Q: What surface of the target does the binder cover?

A: The target is a KTSC domain-containing protein from Pseudomonadota, and the binder, a nanobody, covers a patch of helix, strands and loops bearing aromatic and polar side chains. All structures and binding effects here are computed, not measured.

Q: The target's sequence is: MSKLSAINMQQIESSQIHSIGHDSVSNTLAIRFKSKGEPAALYHYKNVSADEYAAFSGAESIGSHFYRNIKADTDRYPFQRINEKKDDE

The starting nanobody is: DVQLVESGGGLVQPGGSLRLSCAASGFTSSIIDMGWFRQAPGKEREFIGAIQVRGGGTYYAVSEKGRFTISRDNSKNTLYLQMNSLRPEDTAVYYCAAASGPGGSPSDEGFDYWGQGTLVTVSS

Co-folded model of the target and the binder:
Amino acid sequence: MSKLSAINMQQIESSQIHSIGHDSVSNTLAIRFKSKGEPAALYHYKNVSADEYAAFSGAESIGSHFYRNIKADTDRYPFQRINEKKDDE
Amino acid sequence: DVQLVESGGGLVQPGGSLRLSCAASGFTSSIIDMGWFRQAPGKEREFIGAIQVRGGGTYYAVSEKGRFTISRDNSKNTLYLQMNSLRPEDTAVYYCAAASGPGGSPSDEGFDYWGQGTLVTVSS
């Protein structure tokens, strides 16, 4: 039996981000982006502390906060696209 | 409209290096990110990395970190991809892409404008 370590997600109001979540044990920010208005790819960003997540999730524009503060600081916040689908069995 | 033109592709031996260029023209003031993708035969297009036009911040797919470097000449609206230690698995059509919206994903769905591609073949 495989244990799933999924991060709990909360839907937000954003044109480009569907939902966000955080795991304070692993300091992982989860972002599910939109594609054509629908939930799409899930990404994990590492090294995001609980305080940083609070600033992000409480921002006036979560999408703009992500763009300015997290998206392009990959040395500090390395990211990974999460493969949720199995094309092969 | 925005037009992107890649150049610099060609045949290179394994272990070699290659520098690709992408010239942007048209309504380039709307572009906030520029990036590189590639598509190997029979595979889906994959993200390599991108740069934010303002500030110059870069972000890369984890698998390409260390061998590939993205840079931009601010005065020329030109994006570069420096590829080192090339392997046969790097053989692909390489695409330049640009985004006009700030909060999109680092995937092809987050980029609005695309070049026609330039072929890189890594073979002895």

Numbering is sequential along each chain, and the reference is the best design so far. Does I32Y in CDR1 cost any binding?

A: No, it brings a large predicted gain and becomes the reference. Either residue rests against target Y67 and hydrogen-bonds to it through the backbone. Binder P102 gains a backbone hydrogen bond to target K71, while binder D33 stops packing against Y67. The benefit may come from neighbors settling differently.

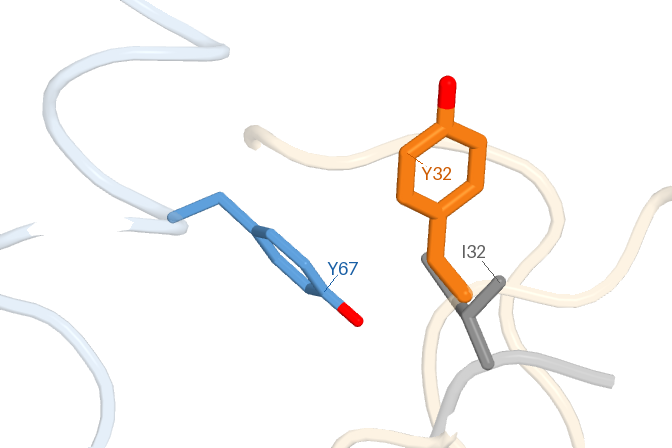
I32Y beside target Y67, with the old side chain gray, the new one orange and target residues blue. Each close-up shows one of several predicted models, with close polar atoms joined by dashes; the description keeps to bonds found in a majority of the models.

Q: Does the Y32E, S105K mutant bind more tightly than the reference?

A: No, it is predicted to bind far less tightly, with no reliable placement on the target. In the reference, Y32 lies against target Y67, and S105 in CDR3 against target F33 and Y43. Charges may suit these aromatic surfaces poorly, though either edit could be responsible.

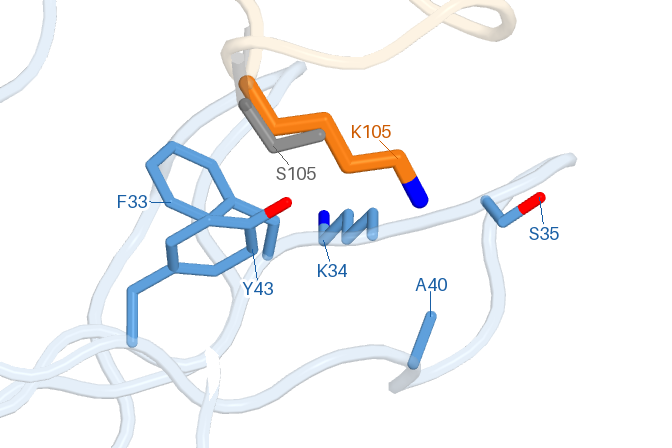
S105K with target F33, K34, S35 and Y43.

Q: After Y32M and G104T, does the binder attach better?

A: Yes, it is predicted to attach better, and both edits carry forward. M32 keeps the contacts with target Y67. In CDR3, T104 retains glycine's backbone hydrogen bond to target K71 and adds another through its hydroxyl. The backbones of binder S100 and P106 gain bonds to target Q16 and Y43, respectively, while binder D33 loses its bond to Y67. The hydroxyl plausibly helps, but neither edit can take sole credit.

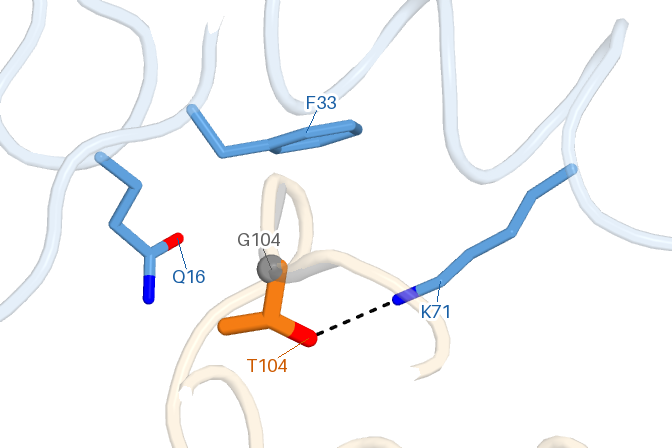
G104T with target Q16, F33 and K71.

Q: Do P102A and G103P in CDR3 cost any binding?

A: Yes, predicted binding falls sharply, and no dependable complex emerges. In the reference, P102 sits against target helix residues G63, S64 and Y67, and the G103 backbone bonds to target Q16. Proline restricts the backbone, so moving it along may distort the loop.

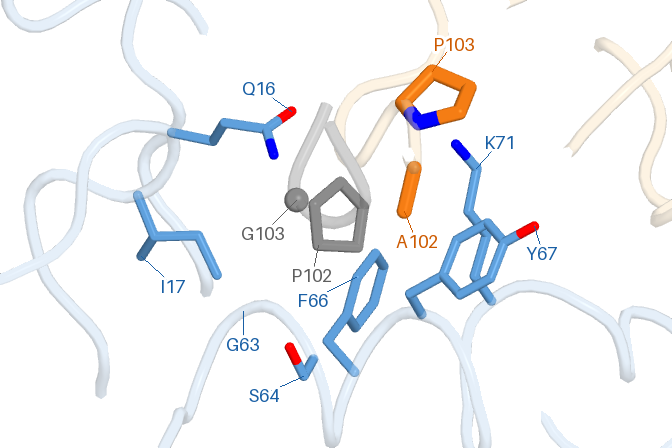
P102A and G103P with target Q16, G63, S64, Y67 and K71.

Q: Does the G101N, S105A mutant bind more tightly?

A: No, far less tightly in the prediction. In CDR3, N101 presses against target Q16, which glycine only grazed, and A105 keeps target F33 but loses Y43. Binder S100 loses its bond to Q16, and binder P102 leaves target G63 and S64. Added contacts from binder D33 and T104 apparently cannot compensate.

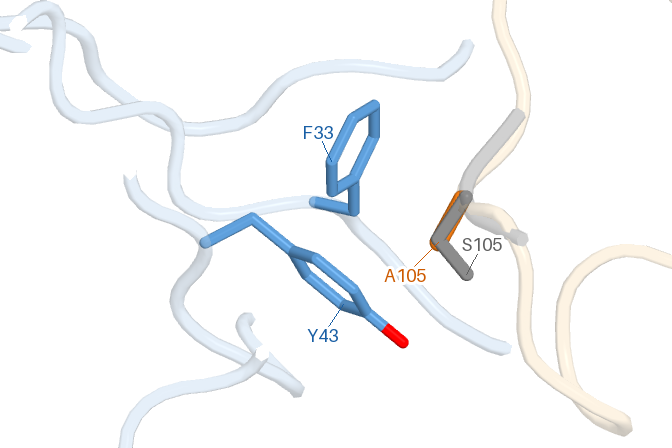
S105A with target F33 and Y43.

Q: With G101N alone, does the binder attach better?

A: No, it is predicted to attach far less well. N101 again leans on target Q16, and the same binder S100 and P102 contacts disappear, although binder D33 regains its hydrogen bond to target Y67. This edit suffices to do the damage, perhaps because the loop needs glycine's small size or flexibility.

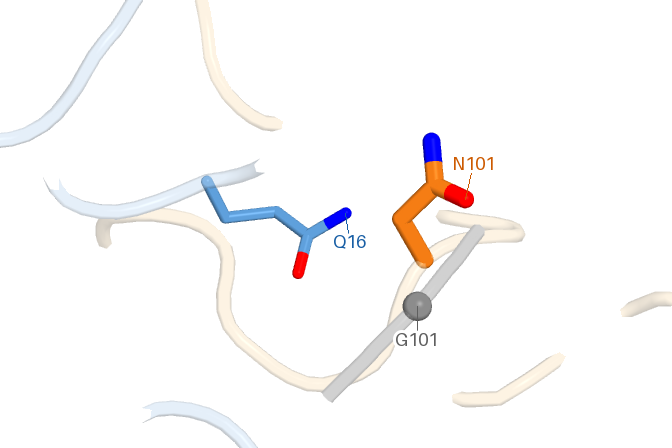
G101N beside target Q16.

Q: Is there a cost to T28I in CDR1 with G57S in CDR2?

A: Yes, a large predicted loss. Before and after, position 28 has no lasting target contact and position 57 only brushes target A72. Binder S100 again loses target Q16, and binder P102 loses target G63 and S64, but contacts at the edited sites do not explain why.

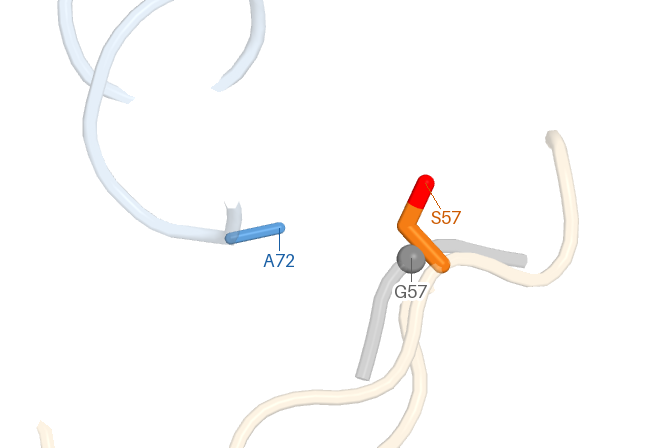
G57S beside target A72.

Q: Does the P102G, S105F mutant bind more tightly?

A: No, modelled binding is far weaker, and the binder's position is uncertain. Glycine removes the proline ring that lay against the target helix, while phenylalanine adds bulk where serine met target F33 and Y43. A looser loop, crowding or both could be responsible.

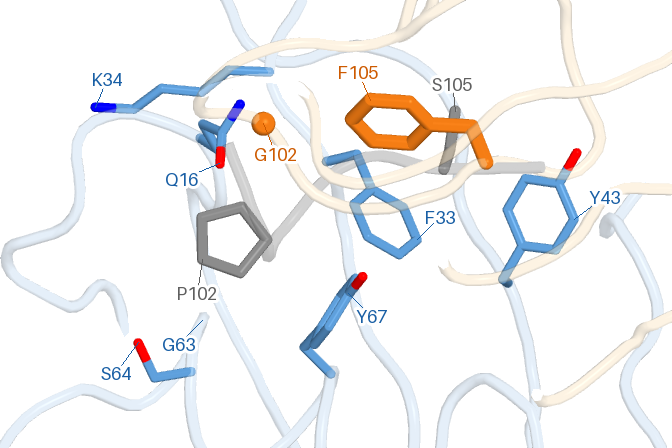
P102G and S105F laid onto the reference's pose, with target F33, Y43, G63, S64 and Y67.

Q: After S105A and S107G in CDR3, does the binder attach better?

A: Yes, predicted attachment improves, and this mutant becomes the reference. A105 meets target F33 and Y43 as serine did. S107 skimmed target Y43 and R81, whereas G107 skims only Y43. Binder P106 gains packing against F33, and binder E109 gains contact with target A41 and a hydrogen bond to Y43. Backbone bonds from binder P102 to target K71 and from P106 to Y43 are lost. Together, the smaller residues may let the loop settle against the target's strands.

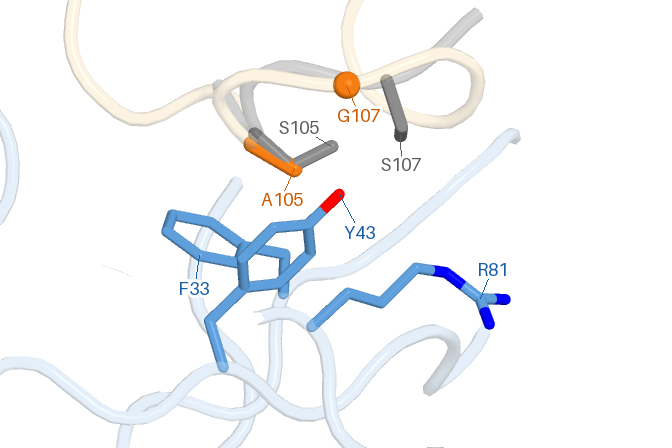
S105A and S107G with target F33, Y43 and R81.

Q: Do Q52M in CDR2 and P102L cost any binding?

A: Yes, predicted binding drops. M52 keeps packing against target Y67 and A72 and adds K71, but lacks glutamine's hydrogen bond to the Y67 backbone. L102 keeps target S64 and Y67, loses G63 and gains a backbone bond to Q16. Binder Y59 trades contact with A72 for a hydrogen bond to K71. Losing either the amide or proline's rigidity could matter.

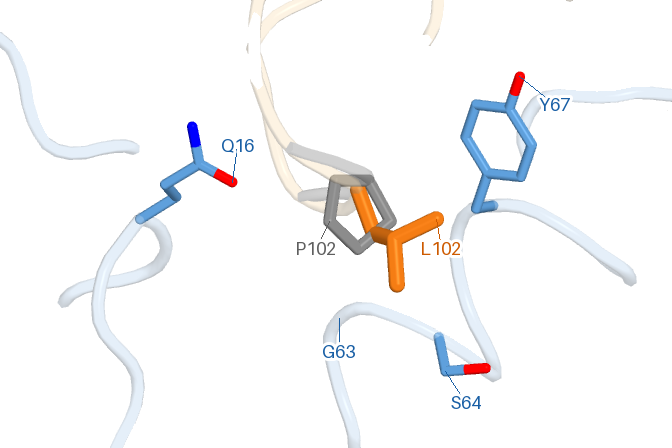
P102L with target Q16, G63, S64 and Y67.

Q: Does the G57M, E109N mutant bind more tightly?

A: No, it is expected to bind far less tightly. M57 makes fuller contact with target A72. In CDR3, however, E109 had a salt bridge to target R81, hydrogen bonds to target S35 and Y43, and packing against target A41. The shorter, neutral N109 hardly reaches S35 and R81, so that lost network is the likelier cause.

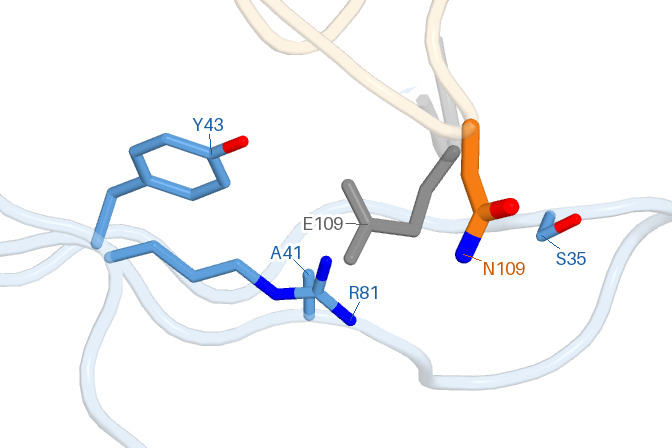
E109N with target S35, A41, Y43 and R81.

Q: After G103Q and P106V, does the binder attach better?

A: No, predicted attachment is much poorer. Q103 keeps the backbone bond to target Q16. V106 retains target Y43 and F79 but exchanges F33 for K71. Binder S100 lets go of Q16, and binder P102 of target G63 and S64, suggesting that one or both edits reshape CDR3.

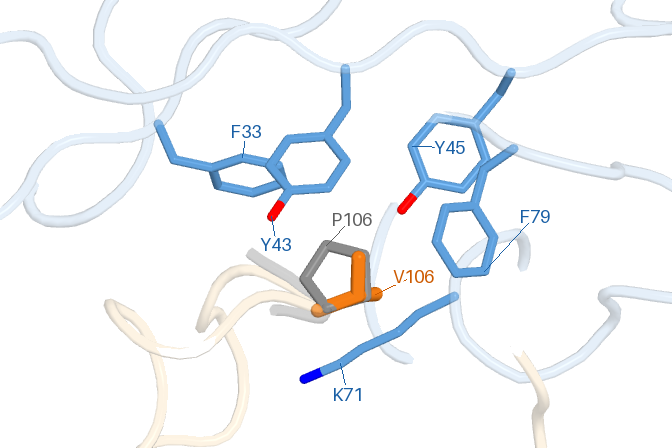
P106V with target F33, Y43, K71 and F79.

Q: Does R54K in CDR2 cost anything?

A: No, predicted binding holds about level, and the reference stays. Both side chains are positively charged and only graze target Y67, so the interface probably changes little.

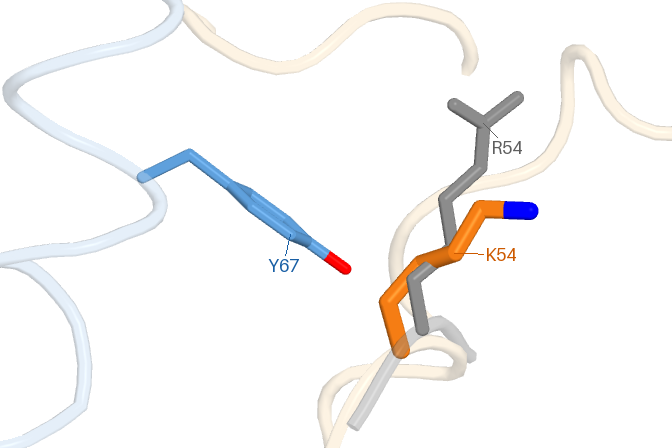
R54K beside target Y67.

Q: Does the D33Y, T104V mutant bind more tightly?

A: No, computed binding is far weaker, with no trustworthy bound arrangement. In the reference, D33 in CDR1 forms a salt bridge with target K71, and the T104 hydroxyl bonds to the same lysine. Tyrosine removes the charge and valine the hydroxyl, probably depriving K71 of polar partners, though their effects cannot be separated.

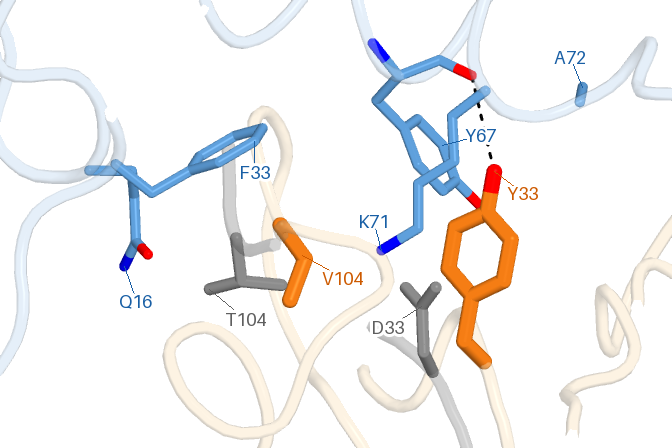
D33Y and T104V with target Q16, F33, Y67 and K71.

Q: After A105R, does the binder attach better?

A: No, it is predicted to attach far less well and finds no clear position. Alanine fitted against target F33 and Y43. Arginine is probably too large there, consistent with the mutants carrying lysine or phenylalanine at this position.

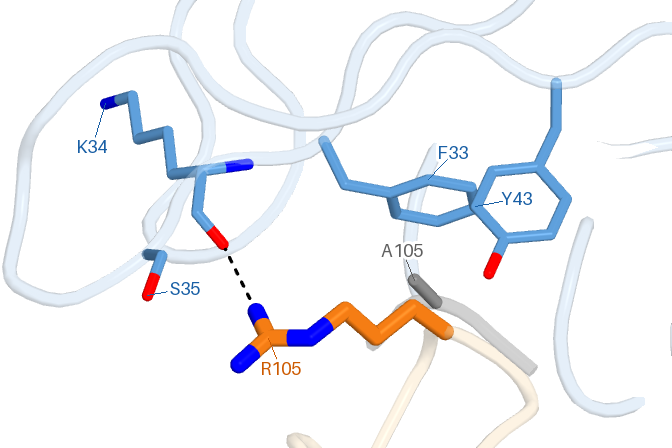
A105R with target F33, K34, S35 and Y43.

Q: Does P106I cost any binding?

A: Yes, the predicted loss is large. Proline nestled among target F33, Y43 and F79. Isoleucine keeps F79 but otherwise meets target Y45 and K71, while binder G107 gains a backbone bond to Y43. As with valine, F33 contact disappears, suggesting that proline's compact ring fits this aromatic cluster better than a branched chain.

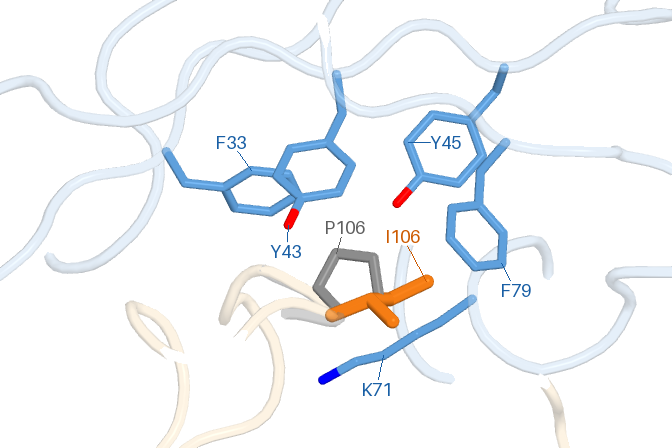
P106I with target F33, Y43, Y45, K71 and F79.

Q: Does the G103I mutant bind more tightly?

A: No, far less tightly by prediction. Isoleucine touches target Q16 and G63 but loses glycine's backbone bond to Q16. Binder S100 also loses Q16, and binder P102 loses target G63 and S64. The side chain seems to displace the loop, outweighing new hydrogen bonds from binder D33 and G107.

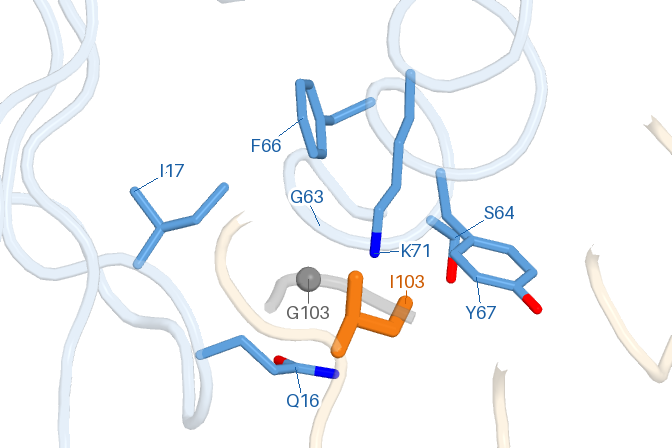
G103I with target Q16, G63, S64 and Y67.

Q: After Q52L, does the binder attach better?

A: No, it is predicted to attach less well. Leucine still lies against target Y67 and A72 but, like methionine, cannot make glutamine's bond to the Y67 backbone. Binder V53 gains a backbone bond to Y67, while binder Y59 again loses A72. Packing alone appears not to replace the amide.

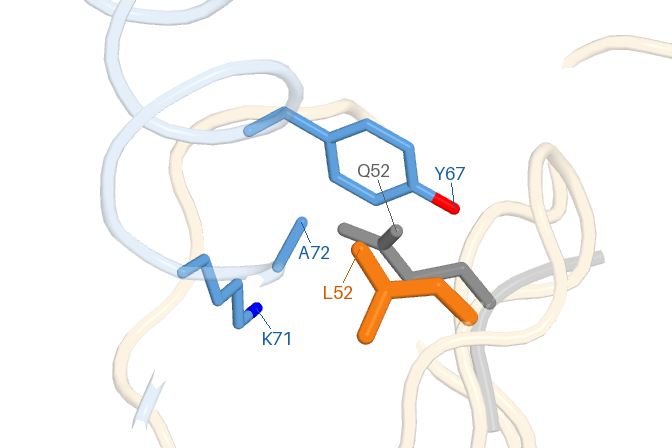
Q52L with target Y67, K71 and A72.

Q: Which design is best overall?

A: The one carrying I32M, G104T, S105A and S107G relative to the start. Its predicted binding is far better, and its interface is confidently modelled. Its sequence is: DVQLVESGGGLVQPGGSLRLSCAASGFTSSIMDMGWFRQAPGKEREFIGAIQVRGGGTYYAVSEKGRFTISRDNSKNTLYLQMNSLRPEDTAVYYCAAASGPGTAPGDEGFDYWGQGTLVTVSS

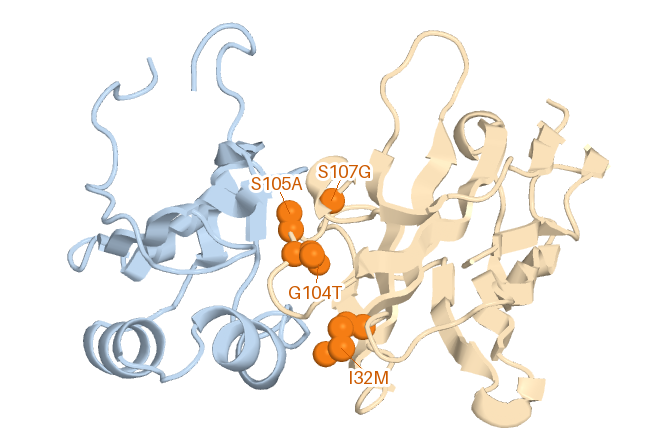
The final complex, with the target pale blue, the binder pale orange and side chains that differ from the start as orange spheres.

Q: What does this target want from a binder?

A: The predictions favor polar partners for the target's basic residues: binder D33 and T104 for K71, and binder E109 for R81. Around target Y67 and A72, they favor an uncharged packing residue such as methionine at binder position 32, the amide of binder Q52 and the ring of binder Y59.

In CDR3, they favor a compact loop: glycine at 101 and 103 beside target Q16, proline at 102 against the helix, and alanine at 105 with proline at 106 against the aromatic strand residues, followed by glycine at 107. They disfavor bulk at 101, 103 or 105, replacing the prolines, and stripping away the polar partners. New contacts are not expected to pay when they pull this loop off the helix.